Editing a nanobody against a phage coil-containing protein

An exposed strand edge offers backbone hydrogen bonds, but water competes for them and for any charges nearby. A binder must repay the cost of displacing that water, usually by also burying nonpolar surface. This was the problem posed by a coil-containing protein from an unclassified Caudoviricetes phage, where such a strand lay beside a loop of mixed hydrophobic and charged residues.

Target sequence: MSMFKMHDSDPINMKETKRVDWPFKNMEVGQTVEIGSEHNEMFQKARIAAHALASTKRWKFSTDLGSNGSLYIKRTA

Starting nanobody: QVQLQESGGGLVQPGGSLRLSCAASGSVDNIHYEGWYRQDPGKGRELVALIYPGGILLYAGSVKGRFTISRDNAKNTVYLEMSSLKPEDTAVYYCNAAVRVSAFYRKHFWGQGTQVTVSS

Folding the sequences together gives this model.
């Protein structure tokens, strides 16, 4: 039964709450983060955060710079 | 306390487009991220798209490239632009806001849902 909960609580990673709270820990396989080119200063930080989480969780992310200039980070495992 | 009101659902033919809106009211200053889930009868809610601070967008694989999430901060309203709609997109779409209640926890608030039906 897929009852919807009205109030779910989830912990916030302390590192992720300082300046950027990345969605990576909430991703399921197949989901993709997009960061637009107007935020390109965040691209390297995003790659580092996803890679660190993947190592800790035994997850995999793929990253791709699209022709539109957006960074895409997809959880593949 | 955050209240969320969805609008914009309806019946559309395959290949069509639809725009959902979610207006937030109440204690909106503590909203961390917002977005959309959808639900078929008898199943759990599935993520569609979320918008985080700093323009960080998260999409389910099944909608990437077809749906676009955006936010109008002045109106406290989040939008889901849906295009190239397929019958499998038929669902009740729920707005979600994750509200920071402490340095360590978020609570989730949900709208009442808006029906999207993709059928010829």
């Amino acid at each position: 039964m897929s009852m919807f909960k009205m109030h779910d609580s989830d912990p916030i990673n302390m590192k992720e709450t300082k300046r950027v709270d990345w969605p990576f820990k909430n991703m399921e396989v197949g989901q993709t983060v997009e960061i637009g080119s107007e935020h390109n200063e965040m691209f390297q930080k995003a790659r580092i955060a996803a890679h660190a989480l993947a190592s800790t969780k035994r997850w995999k992310f793929s990253t791709d710079l699209g022709s539109n200039g957006s960074l895409y980070i997809k959880r593949t495992a | 306390q955050v209240q969320l009101q969805e609008s914009g659902g309806g019946l559309v033919q395959p290949g069509g487009s639809l725009r959902l809106s979610c207006a937030a009211s109440g204690s909106v200053d503590n909203i961390h991220y917002e977005g959309w889930y959808r639900q078929d009868p008898g199943k759990g809610r599935e993520l569609v798209a979320l918008i985080y601070p700093g323009g960080i967008l998260l999409y389910a694989g099944s909608v990437k490239g077809r749906f676009t999430i955006s936010r109008d901060n002045a109106k406290n309203t989040v939008y889901l632009e849906m295009s190239s709609l397929k019958p499998e997109d038929t669902a009740v779409y729920y707005c979600n806001a994750a509200v920071r209640v402490s340095a360590f926890y978020r609570k989730h608030f949900w709208g009442q849902g808006t029906q999207v039906t993709v059928s010829s």

All structures and binding outcomes here were computed, and none was measured. Numbering is sequential along each chain, with no antibody scheme applied.

Initially, the binder's CDR2 residues Leu57 and Tyr59 paired through their backbones with target Glu34 and Thr32. Binder His32, Arg100 and Arg106 converged on target Asp21. Each step applied edits to the incumbent, the best design so far, and was compared with it.

Step 1 combined Y52R, Y59R and F109Y, and ranked far lower. In CDR2, Tyr52 had rested on target Pro23 and hydrogen-bonded to Asn26, while Phe109 in CDR3 had no steady partner. The variant could not be placed reliably. Trading two interface rings for charges may have been costly.

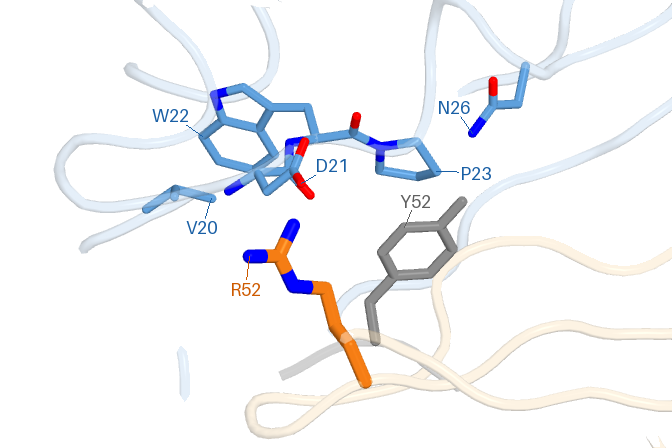
Y52R overlaid on the earlier pose near target Pro23 and Asn26, with the old side chain gray, the new one orange and target residues blue. In every panel, a dashed line is a polar contact in that particular model; the text counts only contacts that most of the models share.

Step 2, Y52L with R100K, also scored far below the incumbent and gave no dependable model. Leucine lacks tyrosine's flat face and hydroxyl, and lysine offers target Asp21 fewer hydrogen-bond donors than arginine. Either could have mattered.

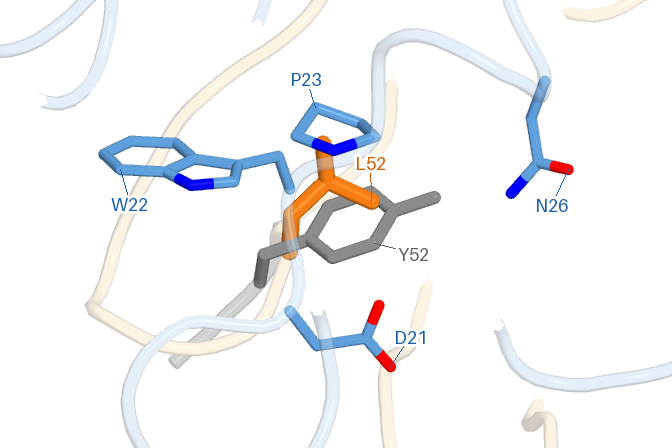
Y52L overlaid on the earlier pose near target Pro23 and Asn26.

Step 3 introduced I56S, L58Y and S102F, and predicted binding was greatly reduced. Ile56 had nestled against target Trp22, Pro23 and Met42, and Leu58 against Met27, whereas Ser102 was unengaged. The pose became uncertain, perhaps because serine left a hydrophobic gap or tyrosine crowded its neighbors.

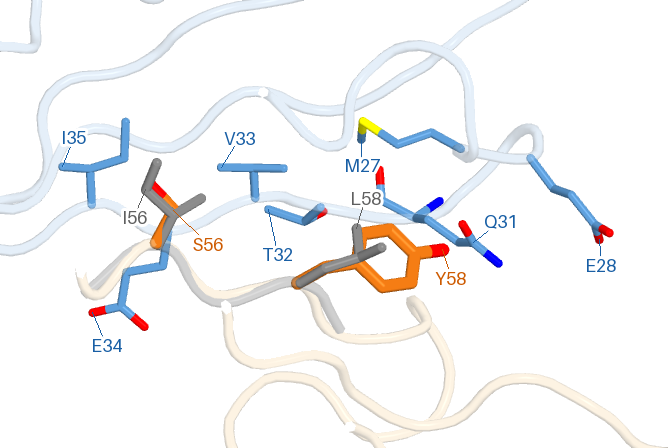
I56S and L58Y overlaid on the earlier pose near target Met27 and Ile35.

Step 4 paired H32Y with G54Y and was predicted to be beneficial. In CDR1, Tyr32 still lay against target Asp21 but now hydrogen-bonded to its backbone. In CDR2, Tyr54 kept glycine's backbone bond to target His39 and added a ring against Val20 and Met42. Binder Ile56 moved from Met42 to Ile35, and Arg100 lost its salt bridge. Covering more nonpolar surface plausibly helped, though the edits were not separated. Both were carried forward.

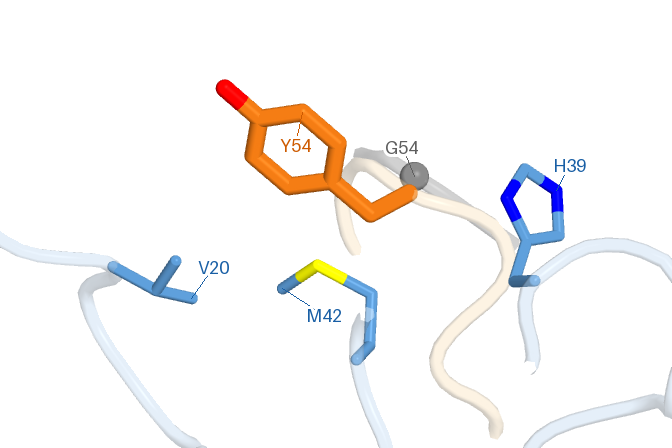
G54Y beside target Val20, His39 and Met42.

Step 5 changed CDR3 with S102R, Y105R and R106K, and predicted binding improved. The pose shifted. Where serine had been idle, Arg102 lay against target Met6 and Asp8 and formed backbone bonds with Asp8 and Asp10. Arg105 only grazed Asp8 and Ser9, and Lys106 preserved the Asp21 salt bridge without arginine's close approach to target Lys25. Binder Asn30 and Val99 also reached Pro11, and Tyr32 reached Met14. Added positive charge may have helped recruit this acidic N-terminal loop. The variant became the incumbent.

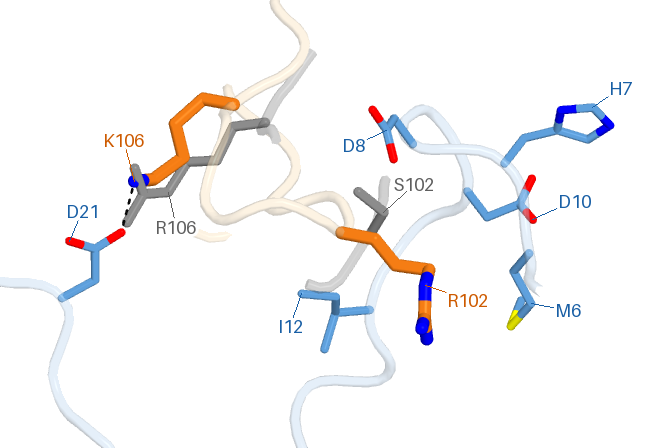
S102R and R106K near target Asp8, Asp10 and Asp21, with the old binder overlaid on the new pose.

Step 6, Y54G with R100D, was predicted to be strongly deleterious. Glycine gave up the ring's cover of target Val20 and Met42. In the incumbent, Arg100 bridged to Asp21 again and bonded to the backbones of Ile12 and Arg19, but aspartate held no steady contact. Repulsion from Asp21 probably compounded the lost packing.

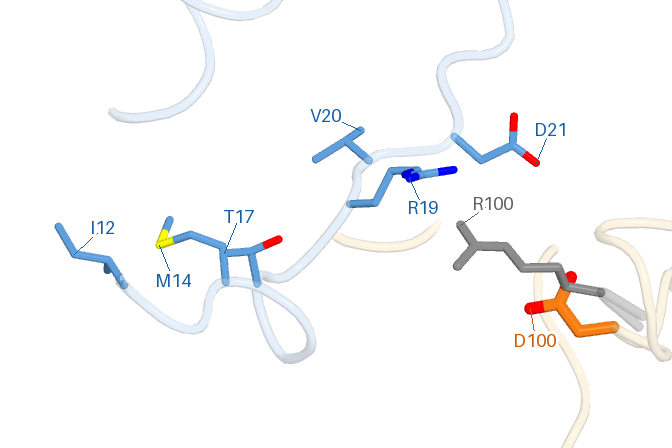
R100D near target Ile12, Arg19 and Asp21.

Step 7 tried Y32M and Y52V, which ranked much lower. No trustworthy pose emerged. Methionine could not supply Tyr32's hydrogen bond to the target backbone, and valine was perhaps too short to cover Pro23.

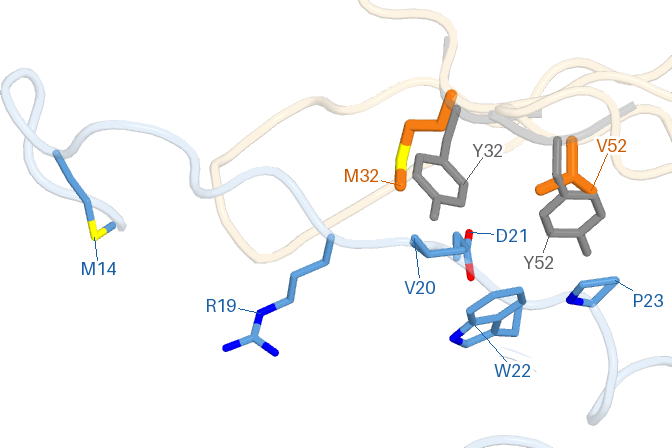
Y32M and Y52V near target Met14, Asp21 and Pro23.

In step 8, N30F, Y52V and F104E together sharply reduced predicted binding. Asn30 in CDR1 had touched target Pro11, and Phe104 in CDR3 had no regular partner. The placement was again unreliable, making the shared Y52V a suspect without isolating it.

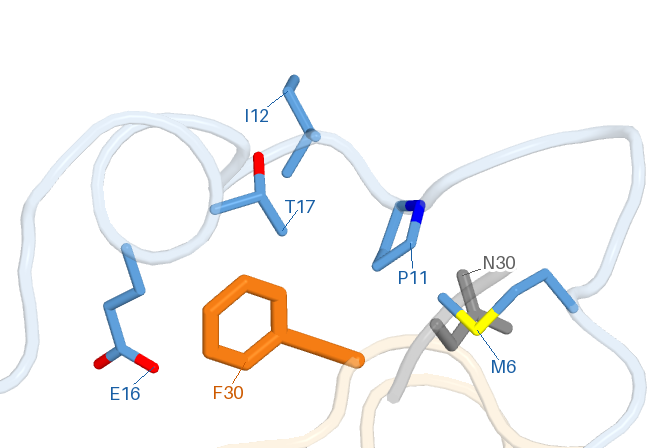
N30F near target Met6, Pro11 and Ile12.

Step 9 brought Y59D, F104N and K106G, and scored far below the incumbent. Asp59 lost the backbone pairing with target Thr32, Gly106 lost the Asp21 salt bridge, and position 104 stayed unengaged. In the shifted pose, new CDR2 bonds to target Asn26 and Glu34 apparently could not offset these losses and CDR1's release of Pro11 and Met14.

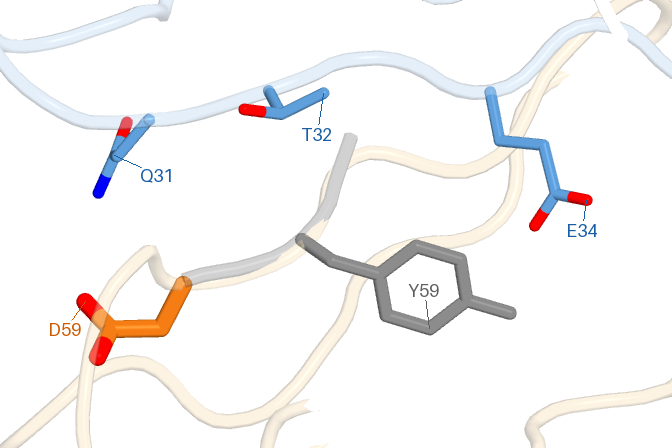
Y59D near target Gln31, Thr32 and Glu34.

Step 10 combined Y52Q, Y54M and L58T, with a large fall in rank. The original CDR2 side chains had covered target Pro23, Val20, Met42 and Met27. Smaller or more flexible replacements may have fitted that surface poorly, although the pose was too uncertain to tell.

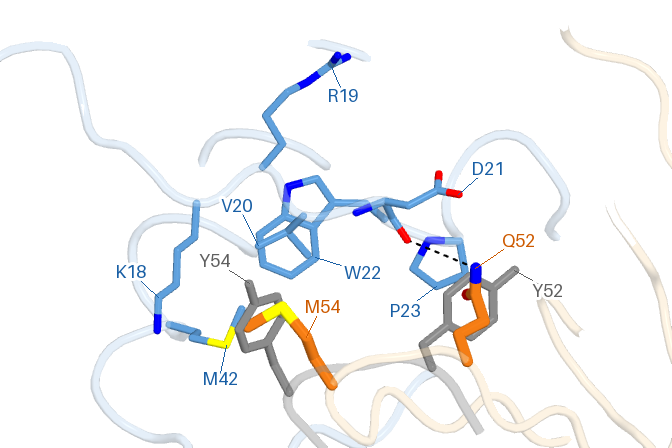
Y54M and Y52Q near target Val20, Pro23 and Met42.

Step 11, I31S with Y52F, ranked lower. Phe52 retained the contact with target Pro23, while Ser31 lost isoleucine's faint touch on Met14. The pose shifted, and binder Asn30 and Tyr32 let go of Pro11 and Met14. The drop was milder than in other variants replacing Tyr52, consistent with a preference for a ring there.

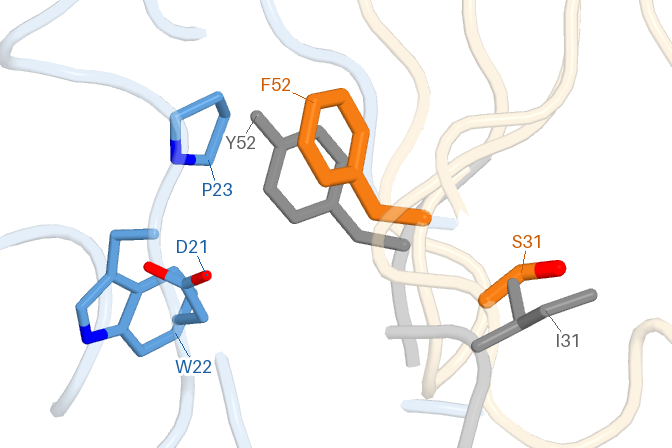
Y52F and I31S, with target Asp21, Trp22 and Pro23.

Step 12 applied Y52L and R102K, and predicted binding was much reduced. Leu52 still reached target Pro23, but Lys102 kept none of arginine's contacts with the N-terminal loop, and CDR1 loosened as the pose moved. Positive charge alone seemed insufficient at 102, though Y52L may have contributed.

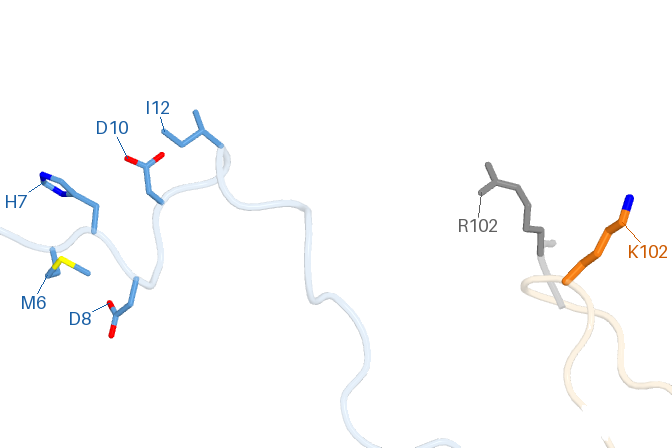
R102K near target Met6, Asp8 and Asp10.

Step 13 made L58D, V101I and K106R, and ranked far lower, without a credible pose. Val101 had fitted against target Ser9, Asp10 and Pro11, where isoleucine might be cramped. Arginine at 106 had bridged to Asp21 before, so a carboxylate beside hydrophobic target Met27 seemed a likelier problem.

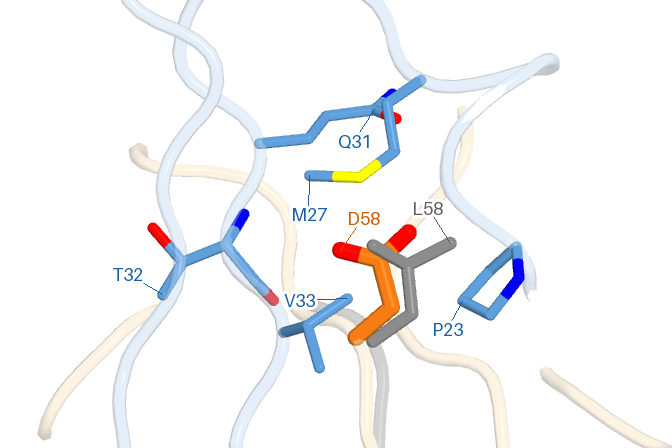
L58D overlaid on the earlier pose near target Pro23 and Met27.

Step 14, R100N with R105S, was predicted to be about neutral. Asn100 lost the links to target Asp21 and Arg19 but kept the backbone bond to Ile12 and leaned against Ile12 and Met14. Ser105 shed only glancing contacts, and binder Ile31 gained a backbone bond to target Lys15. Neither arginine therefore appeared essential. The incumbent was retained.

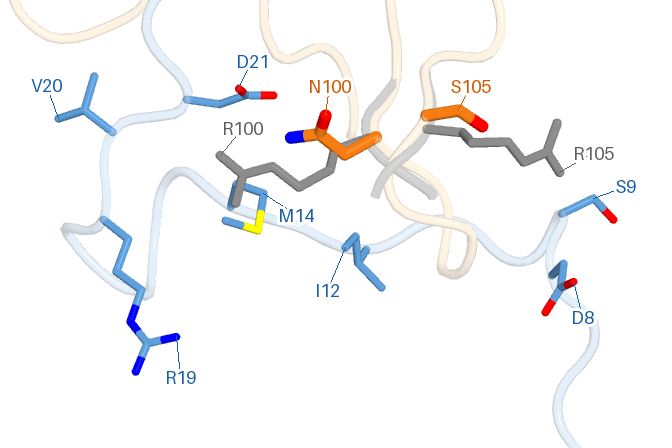
R100N and R105S near target Asp8, Ile12 and Asp21.

Step 15 introduced Y32R, Y59H and R102D, and scored below the incumbent. Arg32 formed a salt bridge with target Asp21 but left Met14, and His59 maintained the strand pairing. Asp102 disengaged as the pose shifted, plausibly repelled by target Asp8 and Asp10.

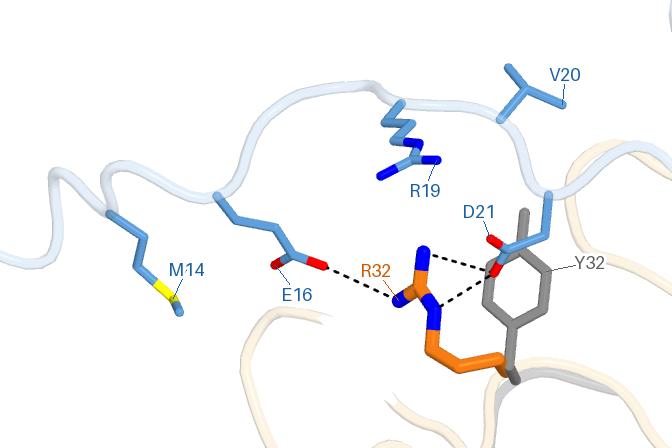
Y32R near target Met14 and Asp21.

Step 16 restored starting residues through Y32H, R102S and R105Y, and was predicted to be deleterious. His32 bonded to target Asp21 but missed Met14, and neither Ser102 nor Tyr105 engaged. Binder Val99 and Arg100 also lost their hold on Pro11 and Ile12, suggesting that the loop contacts depended on one another.

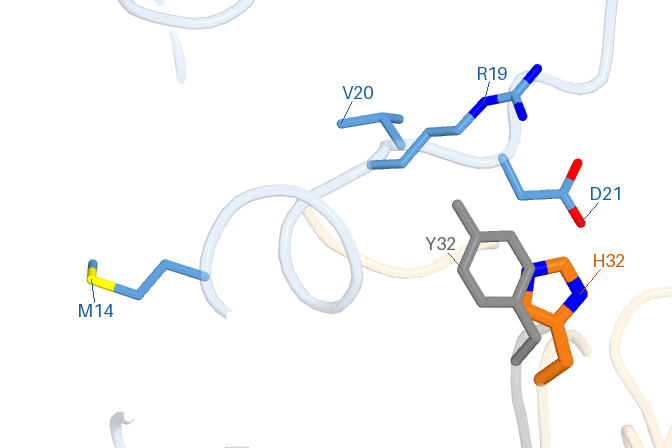
Y32H near target Met14 and Asp21.

Step 17 paired Y54N with Y59E, and predicted binding fell steeply. The binder had no well-defined position. Asparagine is a poor match for target Val20 and Met42, and glutamate may have been unwelcome near target Glu34.

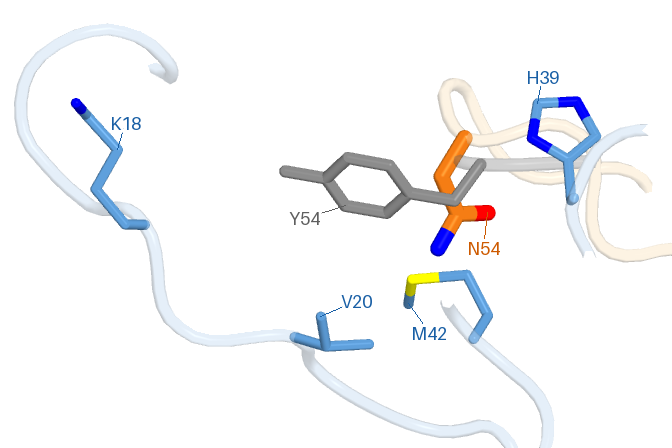
Y54N overlaid on the earlier pose near target Val20, His39 and Met42.

Step 18, Y32F with G55I, ranked far lower and left the pose unresolved. Phenylalanine removed the hydroxyl available for bonding to the target's Asp21 backbone. Gly55 had skimmed target Glu34, Ile35, Gly36 and His39, where a branched side chain could clash or strain the CDR2 turn.

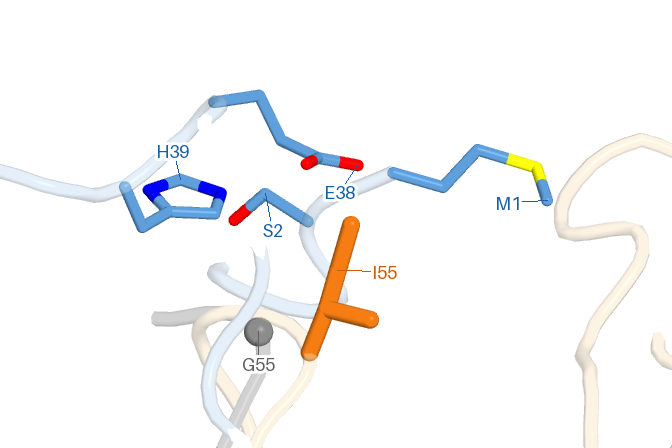
G55I near target Glu38 and His39.

The best design overall came from step 5 and carried H32Y, G54Y, S102R, Y105R and R106K. It ranked far above the start, with a confidently predicted interface.

Final nanobody: QVQLQESGGGLVQPGGSLRLSCAASGSVDNIYYEGWYRQDPGKGRELVALIYPYGILLYAGSVKGRFTISRDNAKNTVYLEMSSLKPEDTAVYYCNAAVRVRAFRKKHFWGQGTQVTVSS

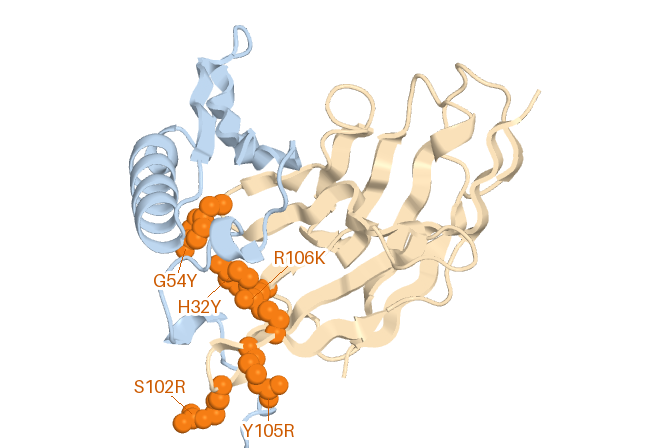
The final complex, with the target pale blue, the binder pale orange and side chains that differ from the start as orange spheres.

The predictions favor a binder that pairs its backbone at 57 and 59 with the target strand and covers the adjoining nonpolar surface, using tyrosines at 52 and 54 and aliphatic side chains at 56 and 58. They favor tyrosine at 32 against target Met14 and Asp21, a cation at 106 for Asp21, and valines at 99 and 101 with arginine at 102 along the N-terminal loop. Position 100 accepted arginine or asparagine, both bonding to the target's Ile12 backbone, while 105 seemed to matter little.

The predictions argue against acidic residues at 58, 59, 100 or 102, against shrinking the hydrophobic side chains of CDR2, and against bulk at 55. Because edits always came in groups, each single-position preference remains an inference.